# Changing an antibody Fv against an Enterocloster bolteae HTH protein

The target was the HTH cro/C1-type domain-containing protein from Enterocloster bolteae: MHIEIDLERLLKEKHKSKNFVCEECGLQRTQFNNYCKNKVSRVDLTILAKMCACLDCTPNDILKIVKETAKDE

The starting Fv, with each chain numbered sequentially: VH: EVQLVESGGGLVQPGGSLRLSCAASGFTFSIRWMHWVRQAPGKGLEWLGEILSSSGEADYADSVKGRFTISADTSKNTAYLQMNSLRAEDTAVYYCARLSSGHDGTAFGYWGQGTLVTVSS VL: DIQMTQSPSSLSASVGDRVTITCRASQDNGSPLAWYQQKPGKAPKLLIYSNSNLESGVPSRFSGSGSGTDFTLTISSLQPEDFATYYCQQEGDDTDTFGQGTKVEIK

Co-folded model of the target and the binder:
Amino acid sequence: MHIEIDLERLLKEKHKSKNFVCEECGLQRTQFNNYCKNKVSRVDLTILAKMCACLDCTPNDILKIVKETAKDE
Amino acid sequence: EVQLVESGGGLVQPGGSLRLSCAASGFTFSIRWMHWVRQAPGKGLEWLGEILSSSGEADYADSVKGRFTISADTSKNTAYLQMNSLRAEDTAVYYCARLSSGHDGTAFGYWGQGTLVTVSS
Amino acid sequence: DIQMTQSPSSLSASVGDRVTITCRASQDNGSPLAWYQQKPGKAPKLLIYSNSNLESGVPSRFSGSGSGTDFTLTISSLQPEDFATYYCQQEGDDTDTFGQGTKVEIK
């Protein structure tokens, strides 16, 4: 079980651009892309709050629990 | 009201350099992406790059990466396009543009009038 | 990155005609699509944002539709002032891309 950031789907559903979120959140485009591609292991709570505000969503819309398929371990 | 005014265009020889300016007013410059777009005579629009002055991050189209540099001076509300190693195919009208505000900010709602750069012997 | 292909490259039409221009993206990245009108010697003018939303001050004869990779601009009844070149545009990961343009000429 792990957590994934589901921003790209949310952008599509809300019809928002990456530049829009970067402008509203004060993020570098590279930093935001790292969140979108799940290249991070930590999330700044201030950034999370800003993303929720500009996307009109909750943390649960952004952070998704993903269960591993089958009990492979 | 949002205004964008390009300047600095002119005639330059191949291999030369030129710096374009985009003077901006009517909005908070530091928190908005500023974009450069060019149009060769009789051709379509070509996106060149962008900058967000609050972060200093700039992105470039592959066609100009390494030759062009985008910068900004927040105290002057001005973005710059430094063009080096100019070629004949860089001949174009150069626009600066900004995303629309007041809706999702998804498209270029604000454009300057353009400045012509001619690269010719 | 995304390549945008418009069809047709040019067309001839009469006043009152219904005109349809298409734009195809090389992949679906979920980005909103915009349409622009440009007349000779002028900067582009935004017509449609977020696939189908009409920019303020744009006549209602213009409409946008589509999602994913296939998008359409429609002019329901062409007017003399609509003879221009039209461009689509989408934001990619690190870049923006315009279609090559569609020139609408008077027949």
């Amino acid at each position: 079980m792990h957590i994934e950031i589901d921003l790209e789907r949310l952008l599509k559903e809300k019809h928002k651009s990456k530049n829009f979120v970067c402008e509203e959140c004060g993020l570098q485009r590279t930093q935001f892309n790292n969140y979108c591609k799940n290249k991070v292991s930590r999330v700044d709570l201030t950034i999370l709050a800003k993303m929720c505000a500009c996307l009109d969503c909750t943390p649960n819309d952004i952070l998704k629990i993903v269960k591993e398929t089958a009990k492979d371990e | 009201e949002v205004q964008l005014v390009e300047s600095g265009g002119g005639l330059v020889q191949p291999g030369g350099s030129l710096r374009l300016s985009c003077a901006a007013s009517g909005f908070t410059f530091s928190i908005r992406w500023m974009h450069w777009v060019r149009q060769a005579p009789g051709k379509g629009l070509e996106w060149l790059g962008e900058i967000l002055s609050s972060s200093g991050e700039a992105d470039y189209a592959d066609s100009v990466k390494g030759r062009f540099t985008i910068s900004a001076d927040t105290s002057k509300n001005t973005a710059y396009l430094q063009m080096n190693s100019l070629r004949a195919e860089d001949t174009a009208v150069y626009y600066c543009a900004r995303l629309s505000s007041g809706h999702d900010g998804t498209a270029f709602g604000y454009w300057g009038q353009g400045t012509l750069v001619t690269v010719s012997s | 990155d995304i390549q945008m292909t418009q069809s047709p490259s040019s067309l001839s039409a009469s006043v009152g005609d219904r005109v349809t221009i298409t734009c195809r993206a090389s992949q679906d990245n979920g980005s909103p699509l915009a349409w622009y009108q440009q007349k000779p010697g002028k900067a582009p003018k935004l017509l449609i944002y977020s696939n189908s939303n009409l920019e303020s001050g744009v006549p209602s004869r213009f409409s946008g539709s589509g999602s994913g990779t296939d998008f359409t601009l429609t002019i329901s009844s062409l007017q003399p002032e609509d003879f221009a070149t039209y461009y689509c545009q989408q934001e990619g990961d690190d870049t923006d891309t315009f279609g090559q343009g569609t020139k609408v000429e008077i027949k």

All structures and effects on binding here came from computer prediction, so they are plausible estimates rather than measurements.

## Heavy-chain W33→Y

The first mutant, heavy-chain W33→Y in CDR-H1, was predicted to bind more tightly than the starting Fv. The starting Fv could not be placed reliably on the target, so the tryptophan's contacts were unknown. The tyrosine lay against target C22 and E23, hydrogen-bonded to E23 through its backbone, and reached the backbone of target L27 and R29 with its side chain. A ring tipped with a hydroxyl probably suited a site offering both a packing surface and exposed backbone. This mutant became the parent sequence.

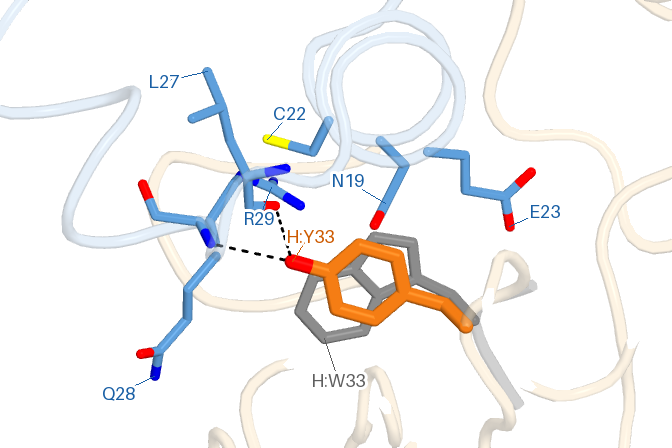
Heavy-chain W33→Y near target C22, E23, L27 and R29, with the old side chain gray, the new one orange and target residues blue. Throughout, dashed lines are the polar contacts of just the one model drawn; the text counts only contacts that most of the models share.

## Light-chain E91→D, T95→S and D96→E

With light-chain E91→D, T95→S and D96→E, all in CDR-L3, predicted binding became much tighter. Light-chain D96 had only grazed target N19, whereas the longer E96 hydrogen-bonded to it and formed a salt bridge with target R29. Light-chain D91 gave up a hydrogen bond to the N19 side chain but kept the salt bridge to R29 and the bonds to the target backbone at K18 and N19. Light-chain position 95 remained peripheral.

Surrounding the arginine with carboxylates of suitable reach may explain the gain, though no replacement was tested alone. All three entered the parent sequence.

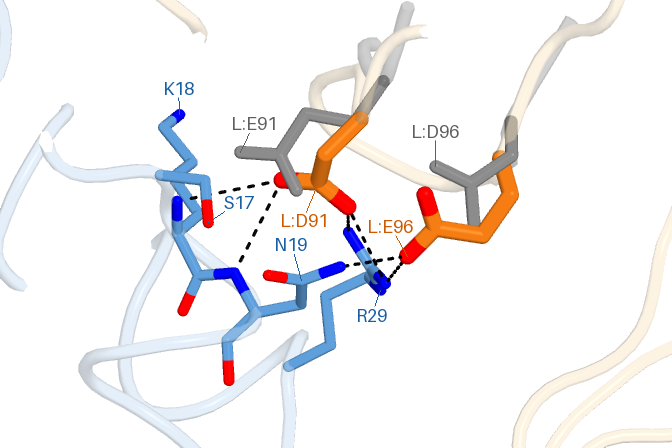
Light-chain E91→D and D96→E with target S17, K18, N19 and R29.

## Light-chain P32→R

Light-chain P32→R in CDR-L1 was predicted to bind much more weakly. The proline had rested against target H15 and S17, while the arginine found no lasting partner. The Fv shifted, and light-chain D91 lost its hold on target S17 and K18. A long, positive side chain was probably a poor substitute for a compact ring beside this lysine-rich stretch of the target. The parent sequence kept its proline.

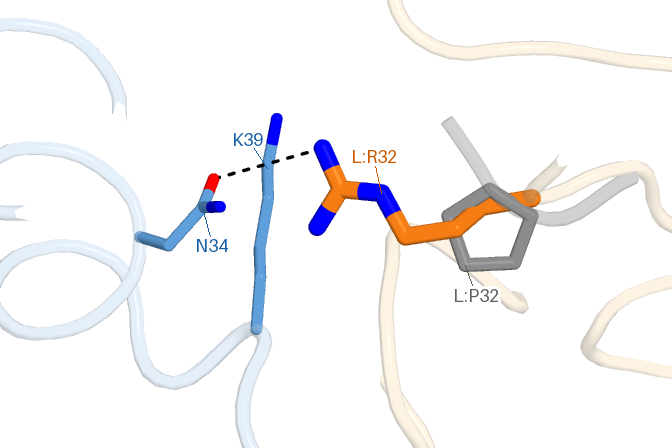
Light-chain P32→R with target N34 and K39, the old binder laid onto the new pose.

## Heavy-chain E57→K with light-chain D91→E and E96→Y

Combining heavy-chain E57→K with light-chain D91→E and E96→Y gave much weaker predicted binding, and the mutant was dropped. Heavy-chain K57 lay against target Q28, as the glutamate had. In a shifted pose, however, light-chain E91 made no stable contact and Y96 merely brushed target R29, so both positions lost their salt bridges. Glutamate at 91 had engaged the target earlier, which suggests that its detachment here depended on the accompanying replacements.

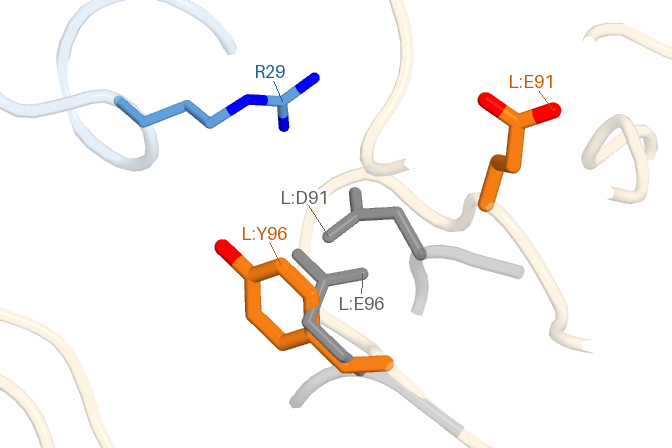
Light-chain D91→E and E96→Y with target R29, the old binder laid onto the new pose.

## Heavy-chain E50→Y and G105→H with light-chain E96→L

The mutant carrying heavy-chain E50→Y and G105→H with light-chain E96→L was predicted to bind far more weakly. It could not be positioned reliably, so only the old contacts offered clues. Both glutamates had formed salt bridges with target R29, which neither tyrosine nor leucine can do. Histidine also added bulk where heavy-chain G105 had skimmed target N19 and F20. The parent sequence stayed as it was.

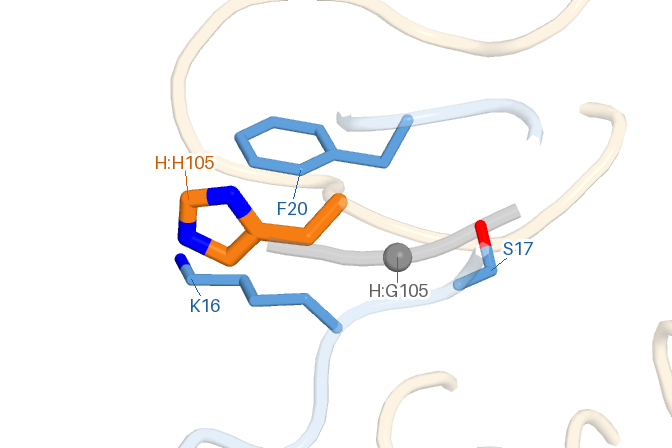
Heavy-chain G105→H with target K16, S17 and F20.

## Heavy-chain T106→N with light-chain P32→Q and G92→N

Much weaker binding was predicted for heavy-chain T106→N with light-chain P32→Q and G92→N. Heavy-chain position 106 traded packing on target S17 for a hydrogen bond to N19. Light-chain Q32 lost the proline's contacts, N92 lost the glycine's backbone bond to target R29, and D91 let go of the target backbone at K18 and N19. New polar contacts elsewhere apparently could not make up for this, and none of the replacements was kept.

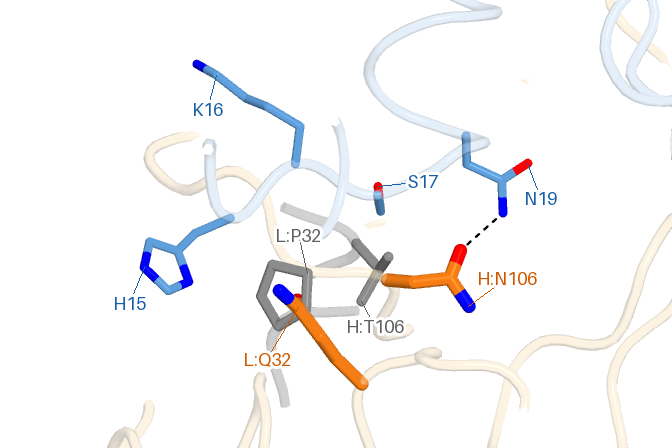
Heavy-chain T106→N and light-chain P32→Q with target H15, K16, S17 and N19.

## Light-chain D94→E

Light-chain D94→E left predicted binding about the same. The aspartate had hydrogen-bonded to target N33, while the glutamate only lightly touched target R29, N33 and K37. That bond therefore seemed dispensable, perhaps because the charge was preserved near basic residues. The parent sequence retained D94.

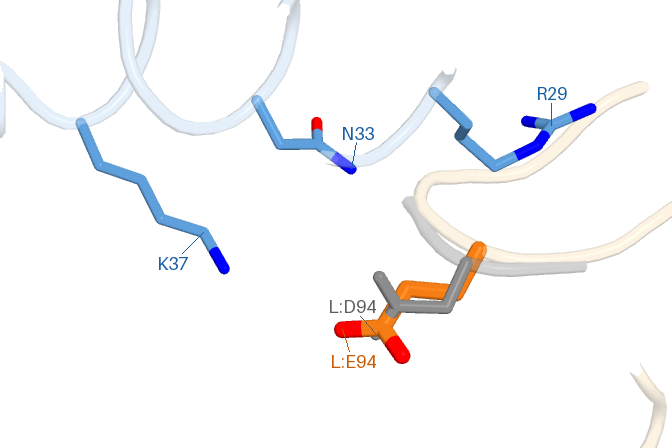
Light-chain D94→E with target R29, N33 and K37.

## Light-chain P32→N

On its own, light-chain P32→N was predicted to bind far more weakly and was set aside. The proline's packing against target H15 and S17 gave way to a model with no dependable placement. Since asparagine is small and neutral, size and charge could not account for every result at this position. Proline's ring probably supplied both a contact surface and a restraint on the loop.

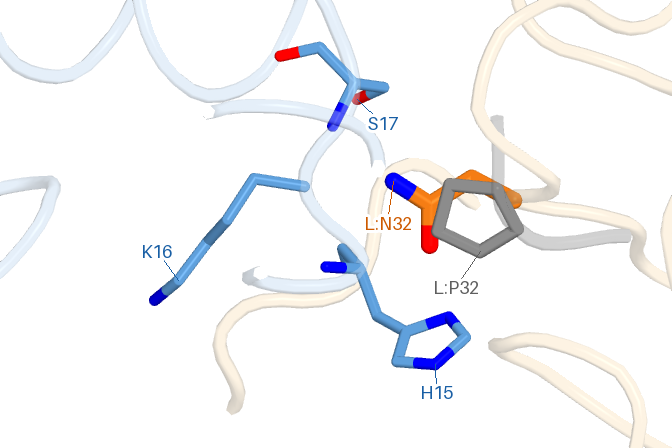
Light-chain P32→N with target H15, K16 and S17, the mutant laid onto the earlier design's pose.

## Heavy-chain S53→A and S55→Q with light-chain D94→E

Heavy-chain S53→A and S55→Q, together with light-chain D94→E, were predicted to make the Fv bind more tightly. Neither CDR-H2 serine had held on to the target, and A53 did not either, but the longer Q55 hydrogen-bonded to the backbone of target G26. Light-chain E94 exchanged the aspartate's bond to target N33 for a salt bridge with K37. Heavy-chain D59 and T106 also gained hydrogen bonds, to target T30 and N19 respectively.

Because D94→E alone had made little difference, the gain probably required at least one heavy-chain replacement. This mutant became the parent sequence.

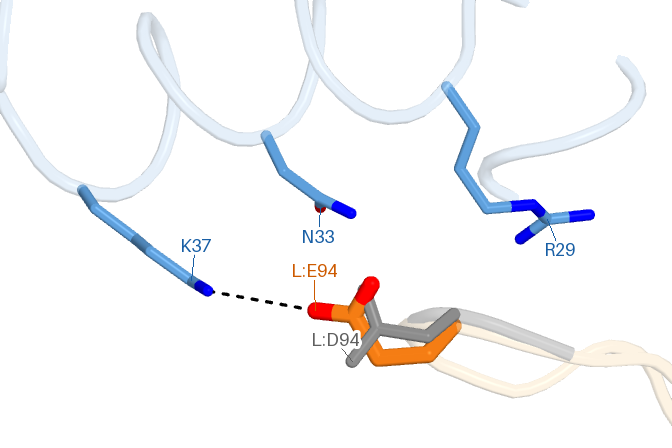
Light-chain D94→E with target R29, N33 and K37.

## Heavy-chain Y33→V with light-chain S31→I and D93→R

Predicted binding was much weaker after heavy-chain Y33→V with light-chain S31→I and D93→R. Heavy-chain V33 still touched target E23 but lost the tyrosine's contacts with C22, L27 and R29. Light-chain I31 lost a faint contact with target S17. Light-chain R93 turned an unfavorable approach to target E8 into a salt bridge, but gave up the salt bridge to K18 and the backbone bond to R29. Resolving one repulsion apparently did not offset the losses, and the mutant was discarded.

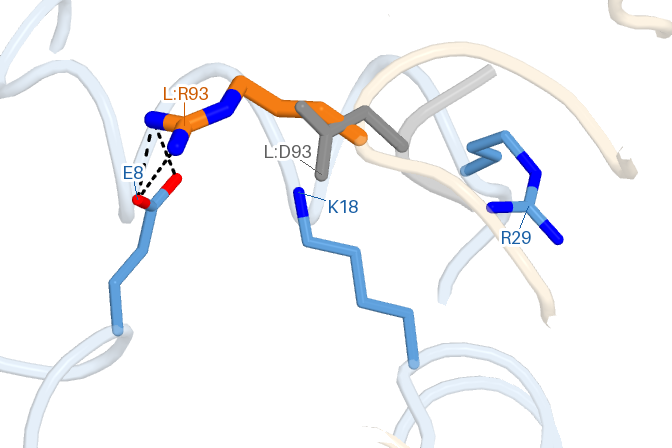
Light-chain D93→R with target E8, K18 and R29.

## Heavy-chain Q55→S and E57→L with light-chain G92→Y

This mutant, with heavy-chain Q55→S and E57→L and light-chain G92→Y, was predicted to bind more weakly. Returning to serine removed the bond to target G26, although heavy-chain L57 sat more closely against target Q28 than the glutamate had. Light-chain Y92 preserved the backbone bond to target R29, while E94 lost its salt bridge to K37. The result was consistent with a useful role for heavy-chain Q55, without isolating it. The parent sequence was retained.

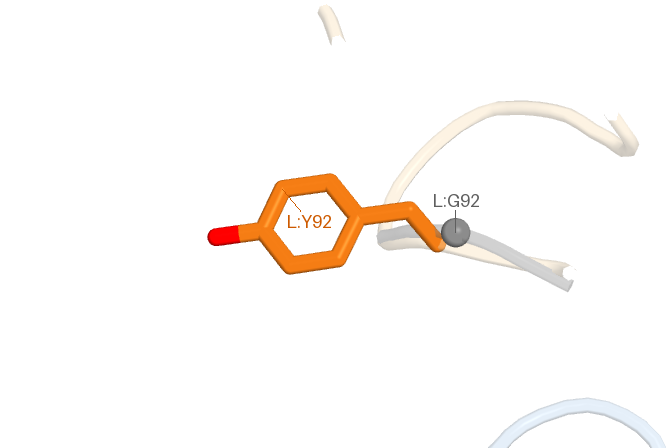
Light-chain G92→Y, with no target residue close enough to be drawn.

## Heavy-chain Y33→E, L99→V and T106→I

Heavy-chain Y33→E, L99→V and T106→I were predicted to weaken binding greatly and were not adopted. No reliable complex emerged. The tyrosine's ring had been exchanged for a negative charge beside target E23, and the shorter valine may not have reached target N19 and E23 as the leucine had. Isoleucine also displaced a threonine that had contacted target S17 and N19. Any of these could have contributed.

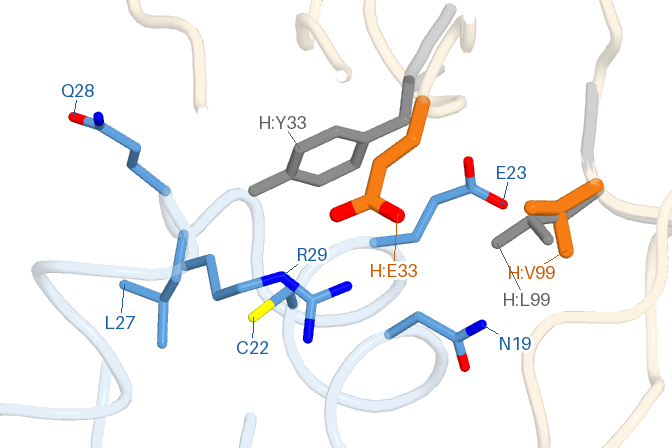
Heavy-chain Y33→E and L99→V with target N19, C22, E23, L27 and R29, the mutant laid onto the earlier design's pose.

## Heavy-chain I31→Y

The heavy-chain I31→Y mutant was predicted to bind about as tightly as the parent sequence. Both side chains made only glancing contact with target E23, suggesting that the larger ring had little to grip at this edge of the interface. Isoleucine stayed.

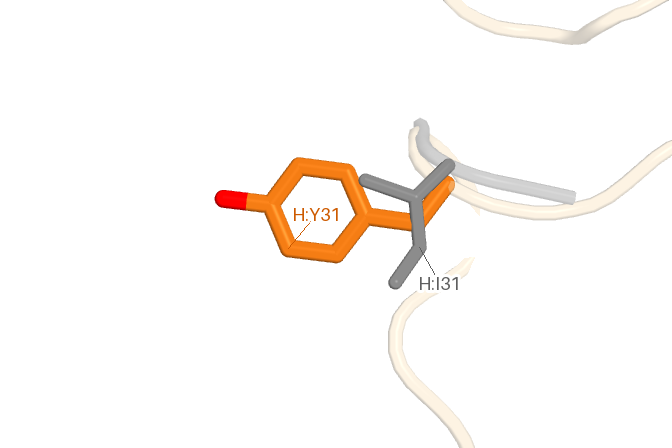
Heavy-chain I31→Y, with no target residue close enough to be drawn.

## Heavy-chain L52→I, A58→S and D104→I

For heavy-chain L52→I, A58→S and D104→I, the prediction was much weaker binding. Position 52 still lay against target G26, position 58 still skimmed Q28, and position 104 lost only a slight contact with F20. Farther away, light-chain D93 lost its backbone bond to target R29 and took over the K37 salt bridge from E94. These modest changes did not explain so large a decline. The replacements were left out.

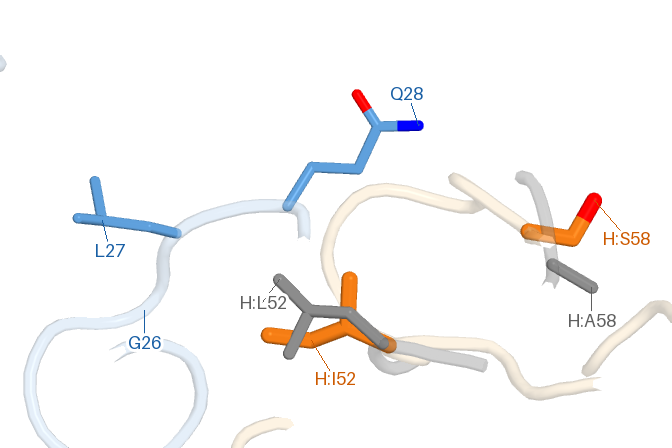
Heavy-chain L52→I and A58→S with target G26, L27 and Q28.

## Heavy-chain A58→V and D104→N with light-chain E96→R

With heavy-chain A58→V and D104→N and light-chain E96→R, the Fv was predicted to bind much more weakly. The heavy-chain positions lost only marginal contacts. Light-chain R96 still hydrogen-bonded to target N19, but put a positive charge beside R29 where a salt bridge had been. Heavy-chain E50 and Y33 also lost their bonds to R29, making the charge reversal a plausible cause. The parent sequence was unchanged.

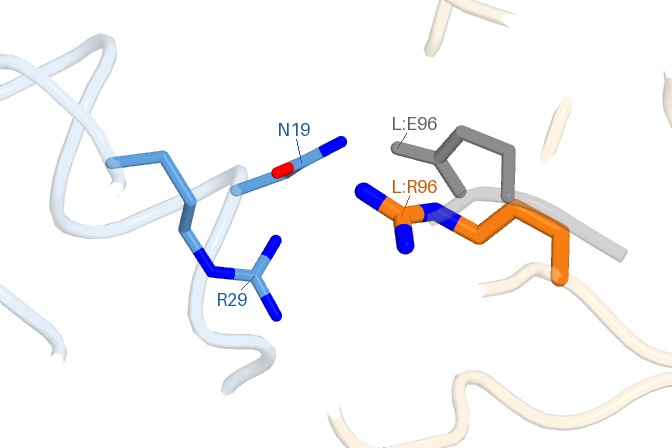
Light-chain E96→R with target N19 and R29.

## The resulting Fv

The best design overall carried heavy-chain W33→Y, S53→A and S55→Q with light-chain E91→D, D94→E, T95→S and D96→E. It had a confidently modelled interface and was predicted to bind much more tightly than the starting Fv.

Its sequence was: VH: EVQLVESGGGLVQPGGSLRLSCAASGFTFSIRYMHWVRQAPGKGLEWLGEILASQGEADYADSVKGRFTISADTSKNTAYLQMNSLRAEDTAVYYCARLSSGHDGTAFGYWGQGTLVTVSS VL: DIQMTQSPSSLSASVGDRVTITCRASQDNGSPLAWYQQKPGKAPKLLIYSNSNLESGVPSRFSGSGSGTDFTLTISSLQPEDFATYYCQQDGDESETFGQGTKVEIK

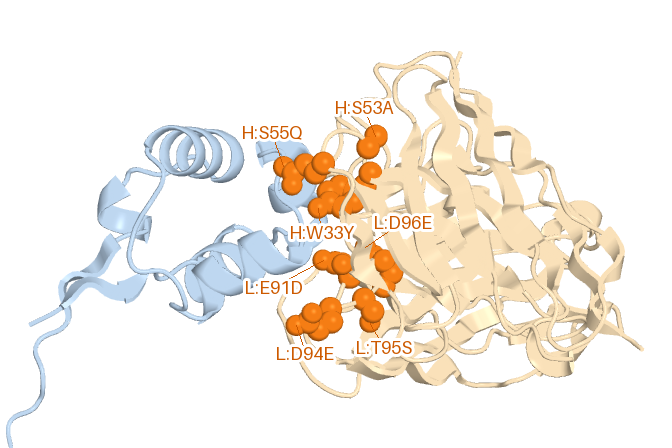
The final complex, with the target pale blue, the binder pale orange and side chains that differ from the start shown as orange spheres.

## What this target wants from a binder

The predictions favored carboxylates around target R29, supplied by heavy-chain E50 and light-chain D91 and E96, with the light-chain pair also engaging target N19. Acidic light-chain D93 and E94 paired with target K18 and K37, although position 94 accepted either acid.

The clearest single-position preferences were tyrosine at heavy-chain 33, packing on target C22 and E23 while bonding to nearby backbone, and proline at light-chain 32, against target H15. The preferred design also had leucines at heavy-chain 52 and 99 for packing, heavy-chain R32 opposite target E23, and hydrogen bonds from heavy-chain Q55, D59 and T106.

The predictions argued against replacing the light-chain proline with a flexible polar residue, and extra bulk at heavy-chain 31 brought no benefit. They also disfavored mutants that lost the heavy-chain tyrosine or put neutral or positive side chains in place of the acids around target R29, though those replacements were only tested in combination.